The target is a Roadblock/LC7 family protein from Myxococcota, or possibly one domain of it. The site combines a helical surface with a neighboring strand and loops, and the binder is a nanobody of 125 residues.

Target sequence: MFKEQIQKVVDALGNGYGGIIMGLDGIAVDSYVRDSGGFDINIVTMEFSFILTQVTKAAETLKIGGLEELVVKAEQLVLVMRMINEQYFLAVALPPDGNLGKCRFLMRLTAPKLLSELI

Starting nanobody: QVQLQESGGGLVQAGGSLRLSCAASGRLDSRWDVGWFRKAPGKEREFVAAIDFADDSTYYADSVKGRFAFSRDNAKNTVYLQMNSLKPEDTAVYYCVAVRDRGGSSSRGYADVYWGQGTQVTVSS

Predicted complex (target, then binder):
């Protein structure tokens, strides 16, 4: 199940807020919240899905290849978004002091597993 | 495309040390991440350590932080996991994993994952 894969990533971080699989249309497929951290992960990720779409288009226009990931690092939240395929992405929310590198590595491993289930 | 071969496992007494190696058949450049996972009987496979080949940053599970050290040798296309102060609960099969991005659009997704066969580490009390 999608939720179980999201949970494994989030729980391995120790202090992750949650994770979500979402389409570029802003529609959630599944999610897991460990600790909201004061944020609604669905709303936060939906807002950034529109930014992700624009970054993807810019990358195509500039001929720099397909977008692989986008990281939003802000004072109160870190949001890591990694493309699963052309339509869906995995997002994980962390506190500002969260382990970004570990998060990125685990998401790189997890995204291909999710792909086989999103047919 | 890339084959990973772990070595260096074995039997060691608690408090001892081992060094695991993972040799790759193909060149691993800055677009790769390499990690170690372990599976103990009756447990799910769990994250141990990873290295980002772009900047050599290393990341560890809390249970091994301070005891394990991840490193690499570019000339030999090999990564190492130095395991110190070993405990019986470190007993597991250790797997090397490598992940690279495919780049561009692809119907098969955006990343490739390759796993090694695993090497047994047994820590006696």
């Amino acid at each position: 199940m999608f939720k179980e894969q999201i949970q494994k990533v989030v729980d391995a971080l120790g202090n992750g807020y949650g994770g979500i699989i979402m389409g570029l249309d802003g529609i959630a497929v599944d999610s897991y919240v460990r600790d909201s951290g004061g944020f609604d992960i669905n709303i936060v990720t939906m807002e950034f899905s529109f930014i992700l779409t624009q970054v993807t288009k810019a990358a195509e226009t500039l001929k720099i290849g397909g977008l692989e990931e986008l990281v939003v690092k802000a004072e109160q939240l870190v949001l890591v978004m990694r493309m699963i395929n052309e339509q869906y992405f995995l997002a994980v929310a962390l506190p500002p002091d969260g382990n970004l590198g570990k998060c990125r590595f685990l998401m790189r491993l997890t995204a291909p597993k999710l792909l086989s289930e999103l047919i | 495309q890339v084959q990973l071969q772990e070595s260096g496992g074995g039997l060691v007494q608690a408090g001892g040390s081992l060094r695991l190696s993972c040799a790759a058949s193909g060149r691993l450049d800055s677009r790769w991440d390499v990690g170690w996972f372990r599976k103990a009987p009756g447990k799910e496979r769990e994250f141990v350590a990873a290295i980002d080949f772009a900047d050599d940053s290393t990341y560890y599970a809390d249970s091994v932080k301070g005891r394990f050290a991840f490193s690499r040798d570019n000339a030999k296309n090999t990564v190492y996991l130095q395991m110190n102060s070993l405990k019986p609960e470190d007993t597991a099969v250790y797997y090397c994993v490598a992940v690279r991005d495919r780049g561009g659009s692809s119907s098969r997704g955006y990343a490739d994952v390759y796993w090694g066969q695993g090497t047994q580490v047994t820590v006696s009390s």

All structures and outcomes here are model predictions, and experiments could show different effects on binding. Numbering runs sequentially along each chain, without an antibody scheme.

At the start, the nanobody's framework residues Phe37 and Phe47 cover the target's Phe105, Leu106 and Leu109, while CDR1 and CDR3 reach charged residues nearby. Each variant is built on the best design so far, the baseline, and compared with it. Changed residues always belong to the nanobody, and the partners they touch to the target.

The first variant has aspartate in place of both Arg31 and Val99, histidine in place of Ser105 and valine in place of Gly109. Arg31 forms a salt bridge with the target's Glu68 and a backbone hydrogen bond to its Arg108, Val99 lies against target Arg108 and Leu109, and Ser105 and Gly109 only graze the surface. Together the changes are predicted to destabilize the complex greatly, leaving no reliable pose. An acid facing Glu68 and a charge on a hydrophobic patch are both plausible causes.

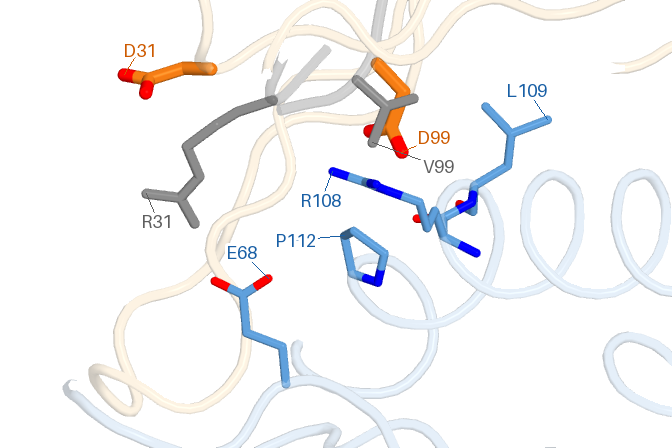
Aspartate in place of Val99 and Arg31 near target Glu68, Arg108 and Leu109, with old side chains gray, new ones orange and target residues blue. Throughout, dashed lines are the polar contacts of just the one model drawn; the text counts only contacts that most of the models share.

Next come lysine in place of Arg31, serine in place of Asp33, tyrosine in place of Ser107 and serine in place of the nanobody's Arg108. Arg31 pairs with Glu68, and Asp33 touches Phe105 and pairs with the target's Arg108. Ser107 has no lasting partner, and nanobody Arg108 brushes Leu115. This set is predicted to stabilize the complex and becomes the baseline.

Both of those salt bridges go, though Lys31 and Ser33 hydrogen-bond to target Arg108. Tyr107 now rests on Met83, Asn85 and Glu86, and Ser108 hydrogen-bonds to Arg82 and pairs backbones with Met83. The nanobody's unchanged Ser106 gains bonds to the backbone of target Gly66 and Leu67. A closer fit of CDR3 along the strand may explain the gain, but no single change can be credited.

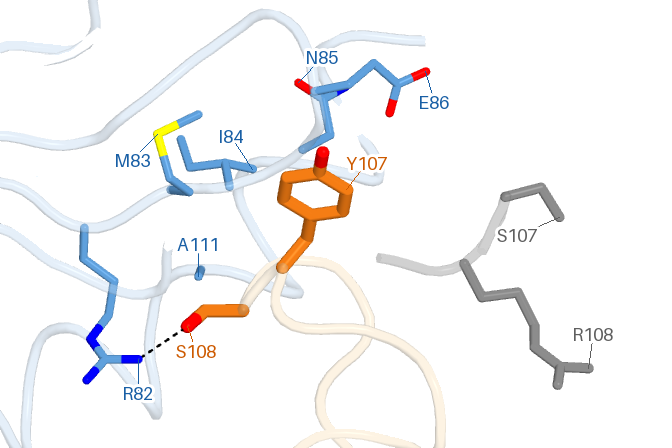
Serine in place of Arg108 and tyrosine in place of Ser107 beside target Arg82 through Glu86, with the old binder laid onto the new pose.

Another variant puts valine in place of Ala50, isoleucine in place of both Val97 and Val99, and leucine in place of Gly109. The first three sit against the helix around Phe105 and Leu109, while Gly109 shares a backbone hydrogen bond with Ile84. A large destabilization is predicted, with no dependable pose. Every side chain grows, so crowding somewhere is a likely cause.

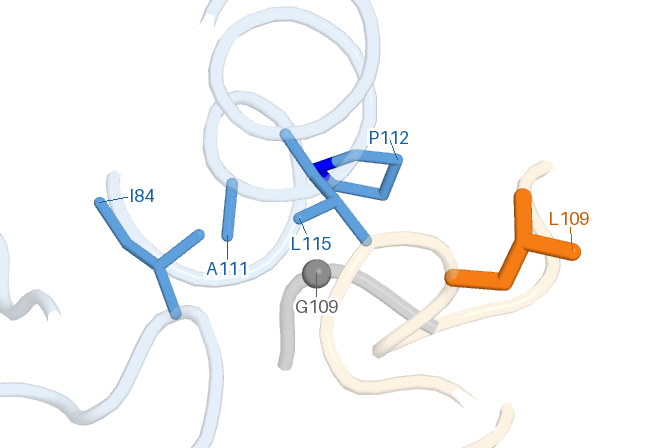
Leucine in place of Gly109 near target Ile84, Pro112 and Leu115, with the variant laid onto the earlier pose.

Methionine goes in place of Tyr110, which leans on the target's Leu115. The change is predicted to destabilize the complex. Methionine still reaches Leu115, but the nanobody's Ser106 loses its hold on target Gly66 and Leu67, suggesting that the ring helps position the rest of CDR3.

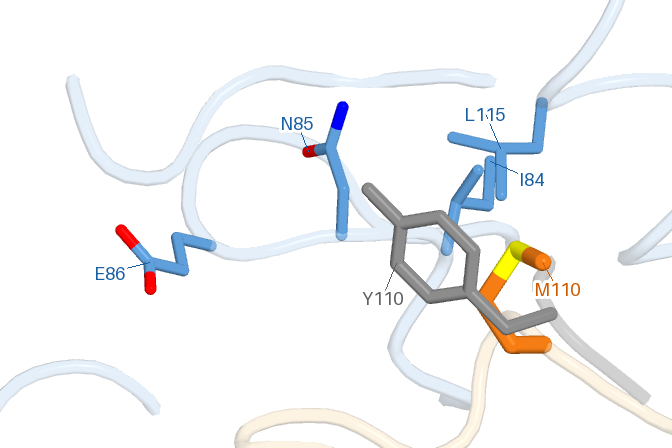
Methionine in place of Tyr110, with target Ile84, Asn85 and Leu115.

The nanobody's Ala111 lightly touches the target's Pro112. With methionine in place of this alanine, the complex is predicted to be much less stable. The longer chain packs against Pro112 and target Arg108, yet the same Ser106 contacts disappear. Added bulk may gain local contact at the price of displacing the loop.

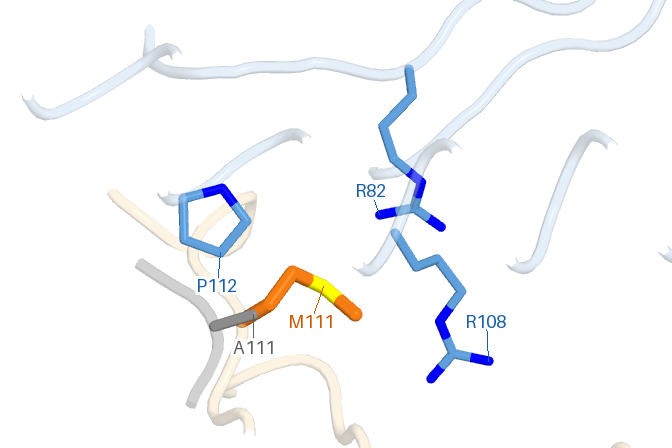
Methionine in place of Ala111, among target Arg82, Arg108 and Pro112.

The following variant combines aspartate in place of Gly35, isoleucine in place of Ala50, leucine in place of Val97 and valine in place of Tyr107. The first three border the target's Phe105, and Tyr107 covers Met83, Asn85 and Glu86. The combination is predicted to destabilize the complex severely, and no trustworthy pose emerges. Charge or bulk beside Phe105 could be responsible, as could losing the tyrosine ring.

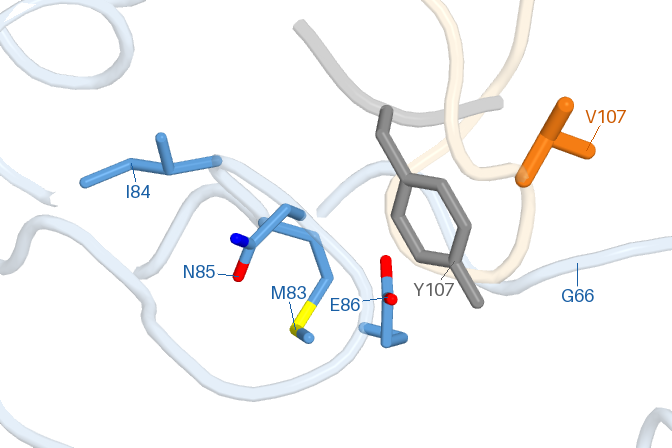
Valine in place of Tyr107 near target Met83, Asn85 and Glu86, with the variant laid onto the earlier pose.

Ser33 touches Phe105 and hydrogen-bonds to the target's Arg108. Lysine in place of Ser33 is predicted to destabilize the complex sharply, with no settled pose. A long, positive side chain probably fits poorly next to that arginine.

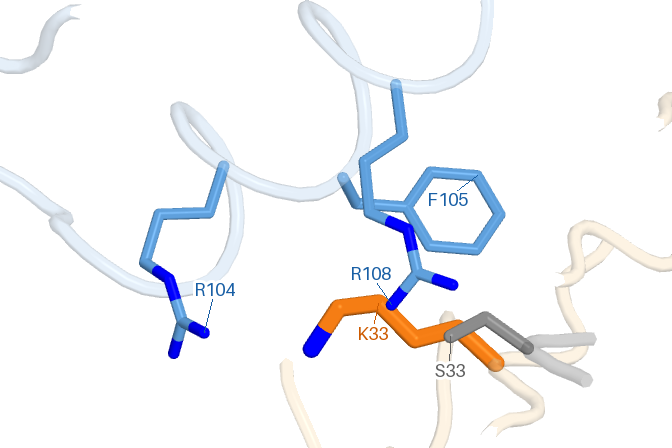
Lysine in place of Ser33, near target Arg104, Phe105 and Arg108.

Asparagine goes in place of Asp101, which forms a salt bridge with the target's Arg108 but also sits near the like-charged Glu68. The change is predicted to stabilize the complex greatly and joins the baseline. Asn101 only skims Arg108, while the nanobody's Tyr59 gains a hydrogen bond to target Arg104 and its Tyr110 reaches target Asn85. Shedding the repulsion while keeping aspartate's shape may be worth more than the salt bridge.

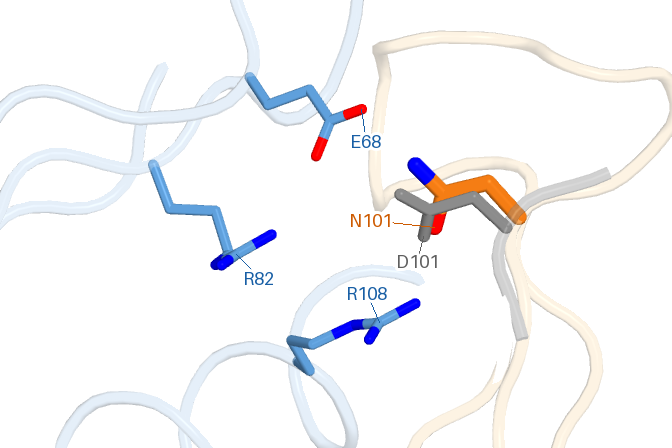
Asparagine in place of Asp101, with target Glu68, Arg82 and Arg108.

Asp112 of CDR3 has no consistent contact with the target. Serine in place of Asp112 gives a large predicted destabilization. The serine finds no partner either, so direct contacts do not explain this. Ser106 loses contacts with target Gly66 and Leu67, hinting that the aspartate supports the loop's shape.

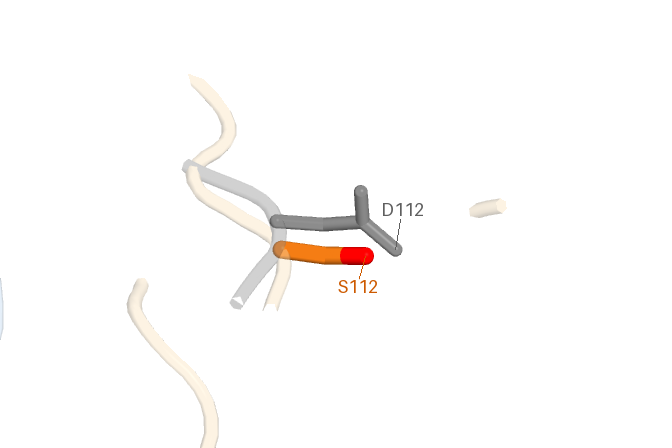
Serine in place of Asp112, with no target residue close enough to draw.

Now alanine goes in place of Trp32, tryptophan in place of Gly35, and isoleucine in place of both Gly109 and Tyr110. Trp32 and Gly35 graze target Arg108 and Phe105 respectively, Gly109 bonds to the Ile84 backbone, and Tyr110 contacts Asn85 and Leu115. The complex is predicted to be far less stable and has no credible pose. Filling two glycine positions could cause clashes, though the effects cannot be separated.

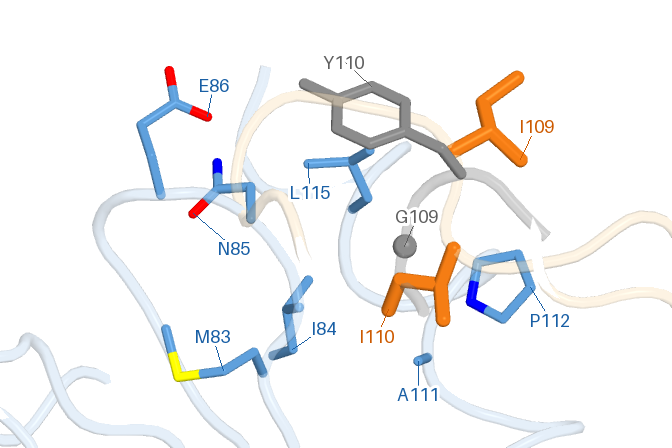
Isoleucine in place of Tyr110 and Gly109 near target Ile84, Asn85 and Leu115, with the variant laid onto the earlier pose.

Histidine in place of Arg100, a residue in only glancing contact with the target's Arg108, is predicted to destabilize the complex strongly. Histidine makes no steady contact, and the nanobody's Ser106 and Ser108 lose hydrogen bonds to target Leu67 and Arg82. The effect seems indirect, perhaps acting through the conformation of CDR3.

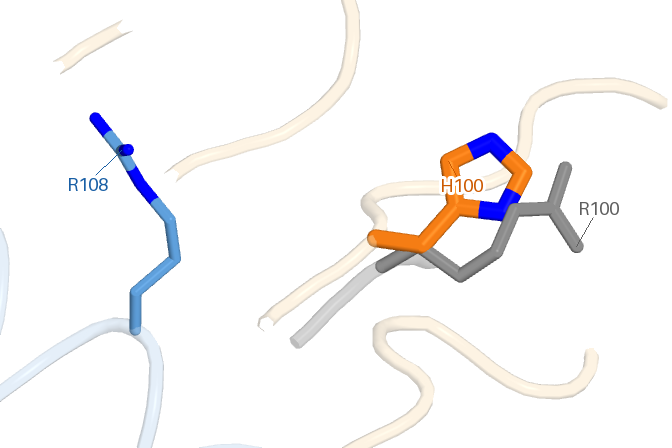
Histidine in place of Arg100, near target Arg108.

Tyr107 spreads over the target's Met83, Asn85 and Glu86. For asparagine in place of Tyr107, the prediction is a major destabilization, without a reliable pose. A small amide presumably cannot replace the ring's broad packing surface.

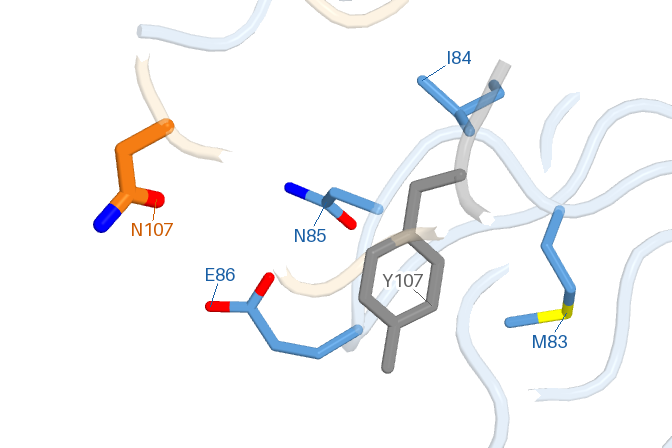
Asparagine in place of Tyr107 near target Met83 through Glu86, with the variant laid onto the earlier pose.

Leucine goes in place of Tyr110, which contacts Asn85 and Leu115. This is predicted to destabilize the complex substantially. Leucine packs against the target's Ile84, Ala111 and Leu115, but the pose shifts and the nanobody's Ser106 leaves target Gly66. As with methionine, hydrophobicity alone seems unable to stand in for tyrosine.

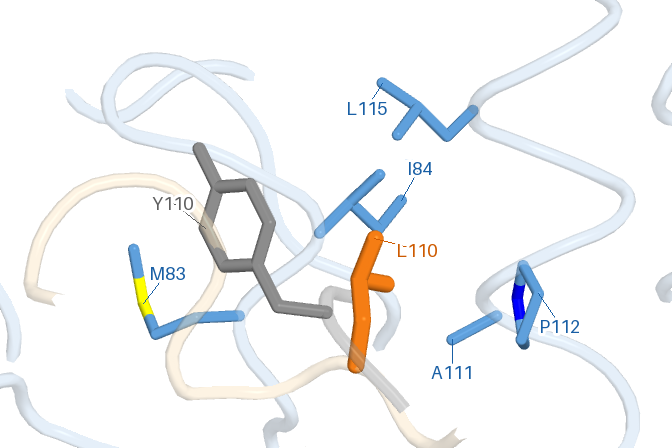
Leucine in place of Tyr110 near target Ile84, Ala111 and Leu115, with the old binder laid onto the new pose.

The next variant has alanine in place of Arg100, aspartate in place of Asn101, serine in place of Tyr107 and arginine in place of Ser108. The first two brush the target's Arg108, while the others hold the stretch from Arg82 to Glu86. Predicted stability falls steeply. The pose moves, positions 107 and 108 let go of that stretch, and Asp101 again sits near Glu68. Its salt bridges to target Arg82 and Arg108 apparently cannot make up for the losses.

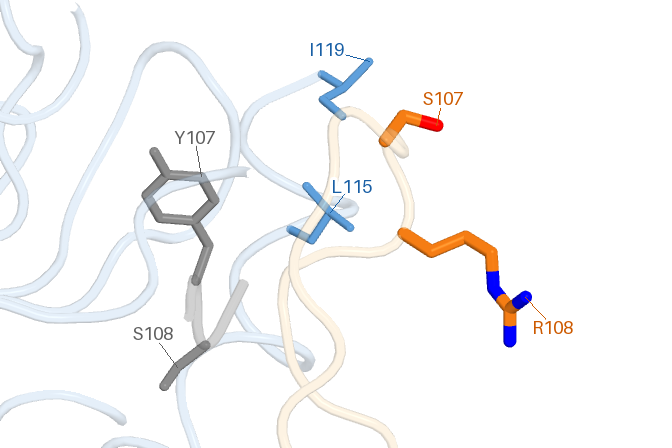
Arginine in place of Ser108 and serine in place of Tyr107, with target Leu115 and Ile119 and the old binder laid onto the new pose.

Threonine goes in place of Asn101, which lightly touches the target's Arg108. The complex is predicted to become much less stable. Threonine only grazes Glu68, Arg82 and Arg108, so the contacts offer little explanation. Neutrality is evidently not enough here, and branching near the backbone may suit the loop poorly.

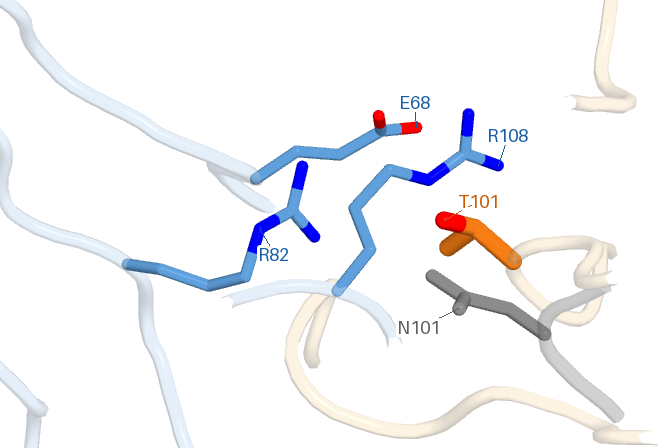
Threonine in place of Asn101, with target Glu68, Arg82 and Arg108.

In CDR2, Tyr59 rests on the target's Gly101 and hydrogen-bonds to Arg104. Serine in place of Tyr59 is predicted to stabilize the complex and is carried forward. It keeps the Gly101 contact and gives up the hydrogen bond. No new contact accounts for the gain, though a smaller residue may sit more easily against the helix.

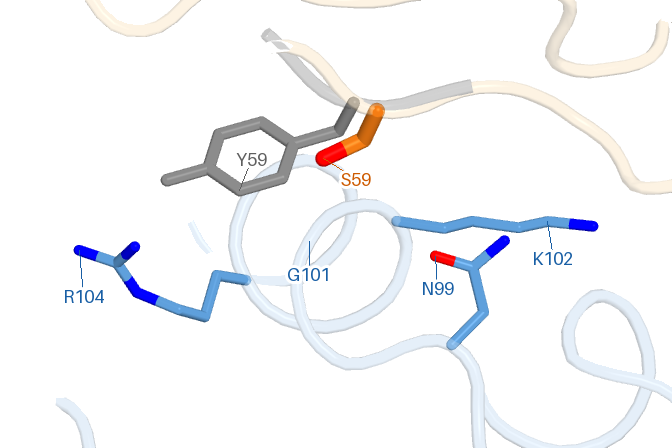
Serine in place of Tyr59, near target Asn99, Gly101, Lys102 and Arg104.

Ala50 lies against the target's Phe105. Valine in place of Ala50 leaves predicted stability essentially unchanged, so the baseline keeps alanine. Valine preserves the contact, and the nanobody's Val99 now also reaches Phe105. There appears to be room for a little more bulk, but no reward for it.

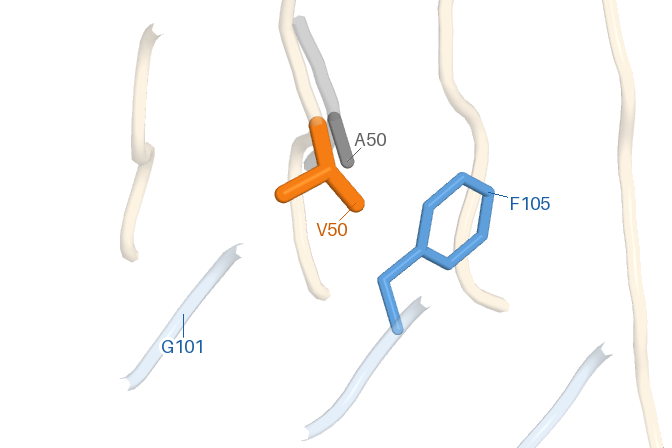
Valine in place of Ala50, with target Gly101 and Phe105.

Gly109 pairs its backbone with the target's Ile84. Valine in place of Gly109 is predicted to destabilize the complex heavily. That hydrogen bond gives way to faint contacts, and the nanobody's Ser106 detaches from target Gly66, Leu67 and Glu68. A branched side chain probably keeps the loop from lying close to the strand.

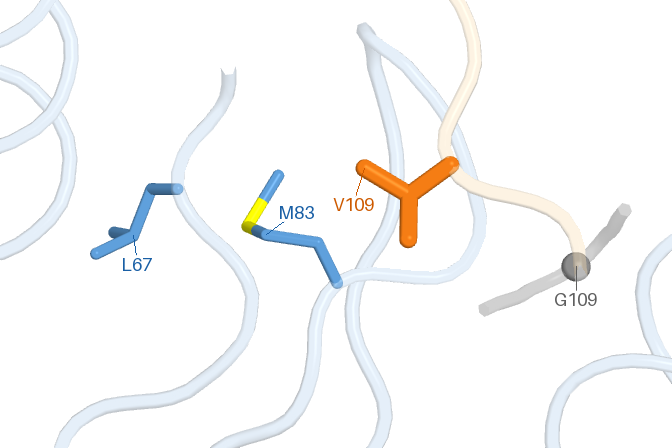
Valine in place of Gly109 near target Leu67 and Met83, with the old binder laid onto the new pose.

The best design overall carries Lys31, Ser33, Ser59, Asn101, Tyr107 and Ser108. It is predicted to form a far more stable complex than the starting nanobody, with a confidently modelled interface.

Final nanobody: QVQLQESGGGLVQAGGSLRLSCAASGRLDSKWSVGWFRKAPGKEREFVAAIDFADDSTSYADSVKGRFAFSRDNAKNTVYLQMNSLKPEDTAVYYCVAVRNRGGSSYSGYADVYWGQGTQVTVSS

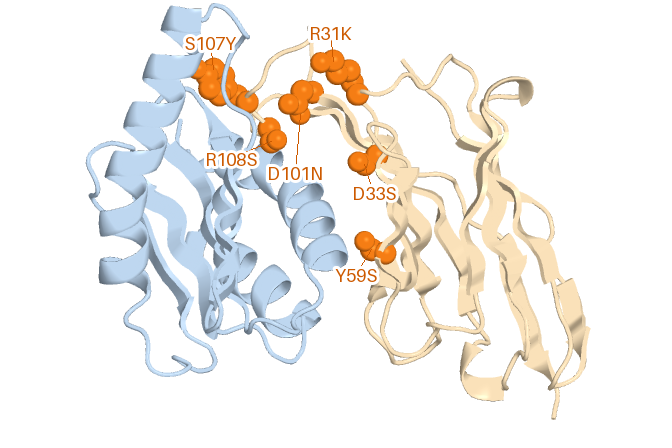
The whole final complex, with the target pale blue, the nanobody pale orange and side chains that differ from the start as orange spheres.

The predictions favor a binder that holds two surfaces. On the helix, the target's Phe105, Leu106 and Leu109 are covered by the nanobody's Phe37 and Phe47 and by compact hydrophobic residues at 50, 97, 99 and 113. Serine suits nanobody positions 33 and 59, and asparagine does better at 101 than aspartate or threonine. Along the target's strand and loops, the favored CDR3 has Ser106 against Gly66 to Glu68, Ser108 and Gly109 pairing backbones with Met83 and Ile84, and tyrosines at 107 and 110.

In the nanobody, the predictions argue against lysine at 33, bulk at 109 or 111, and replacing either of those tyrosines. They also favor keeping Arg100 and Asp112, which hardly touch the target but may shape the loop. Extra salt bridges and packing appear to count for less than keeping CDR3 seated along the strand.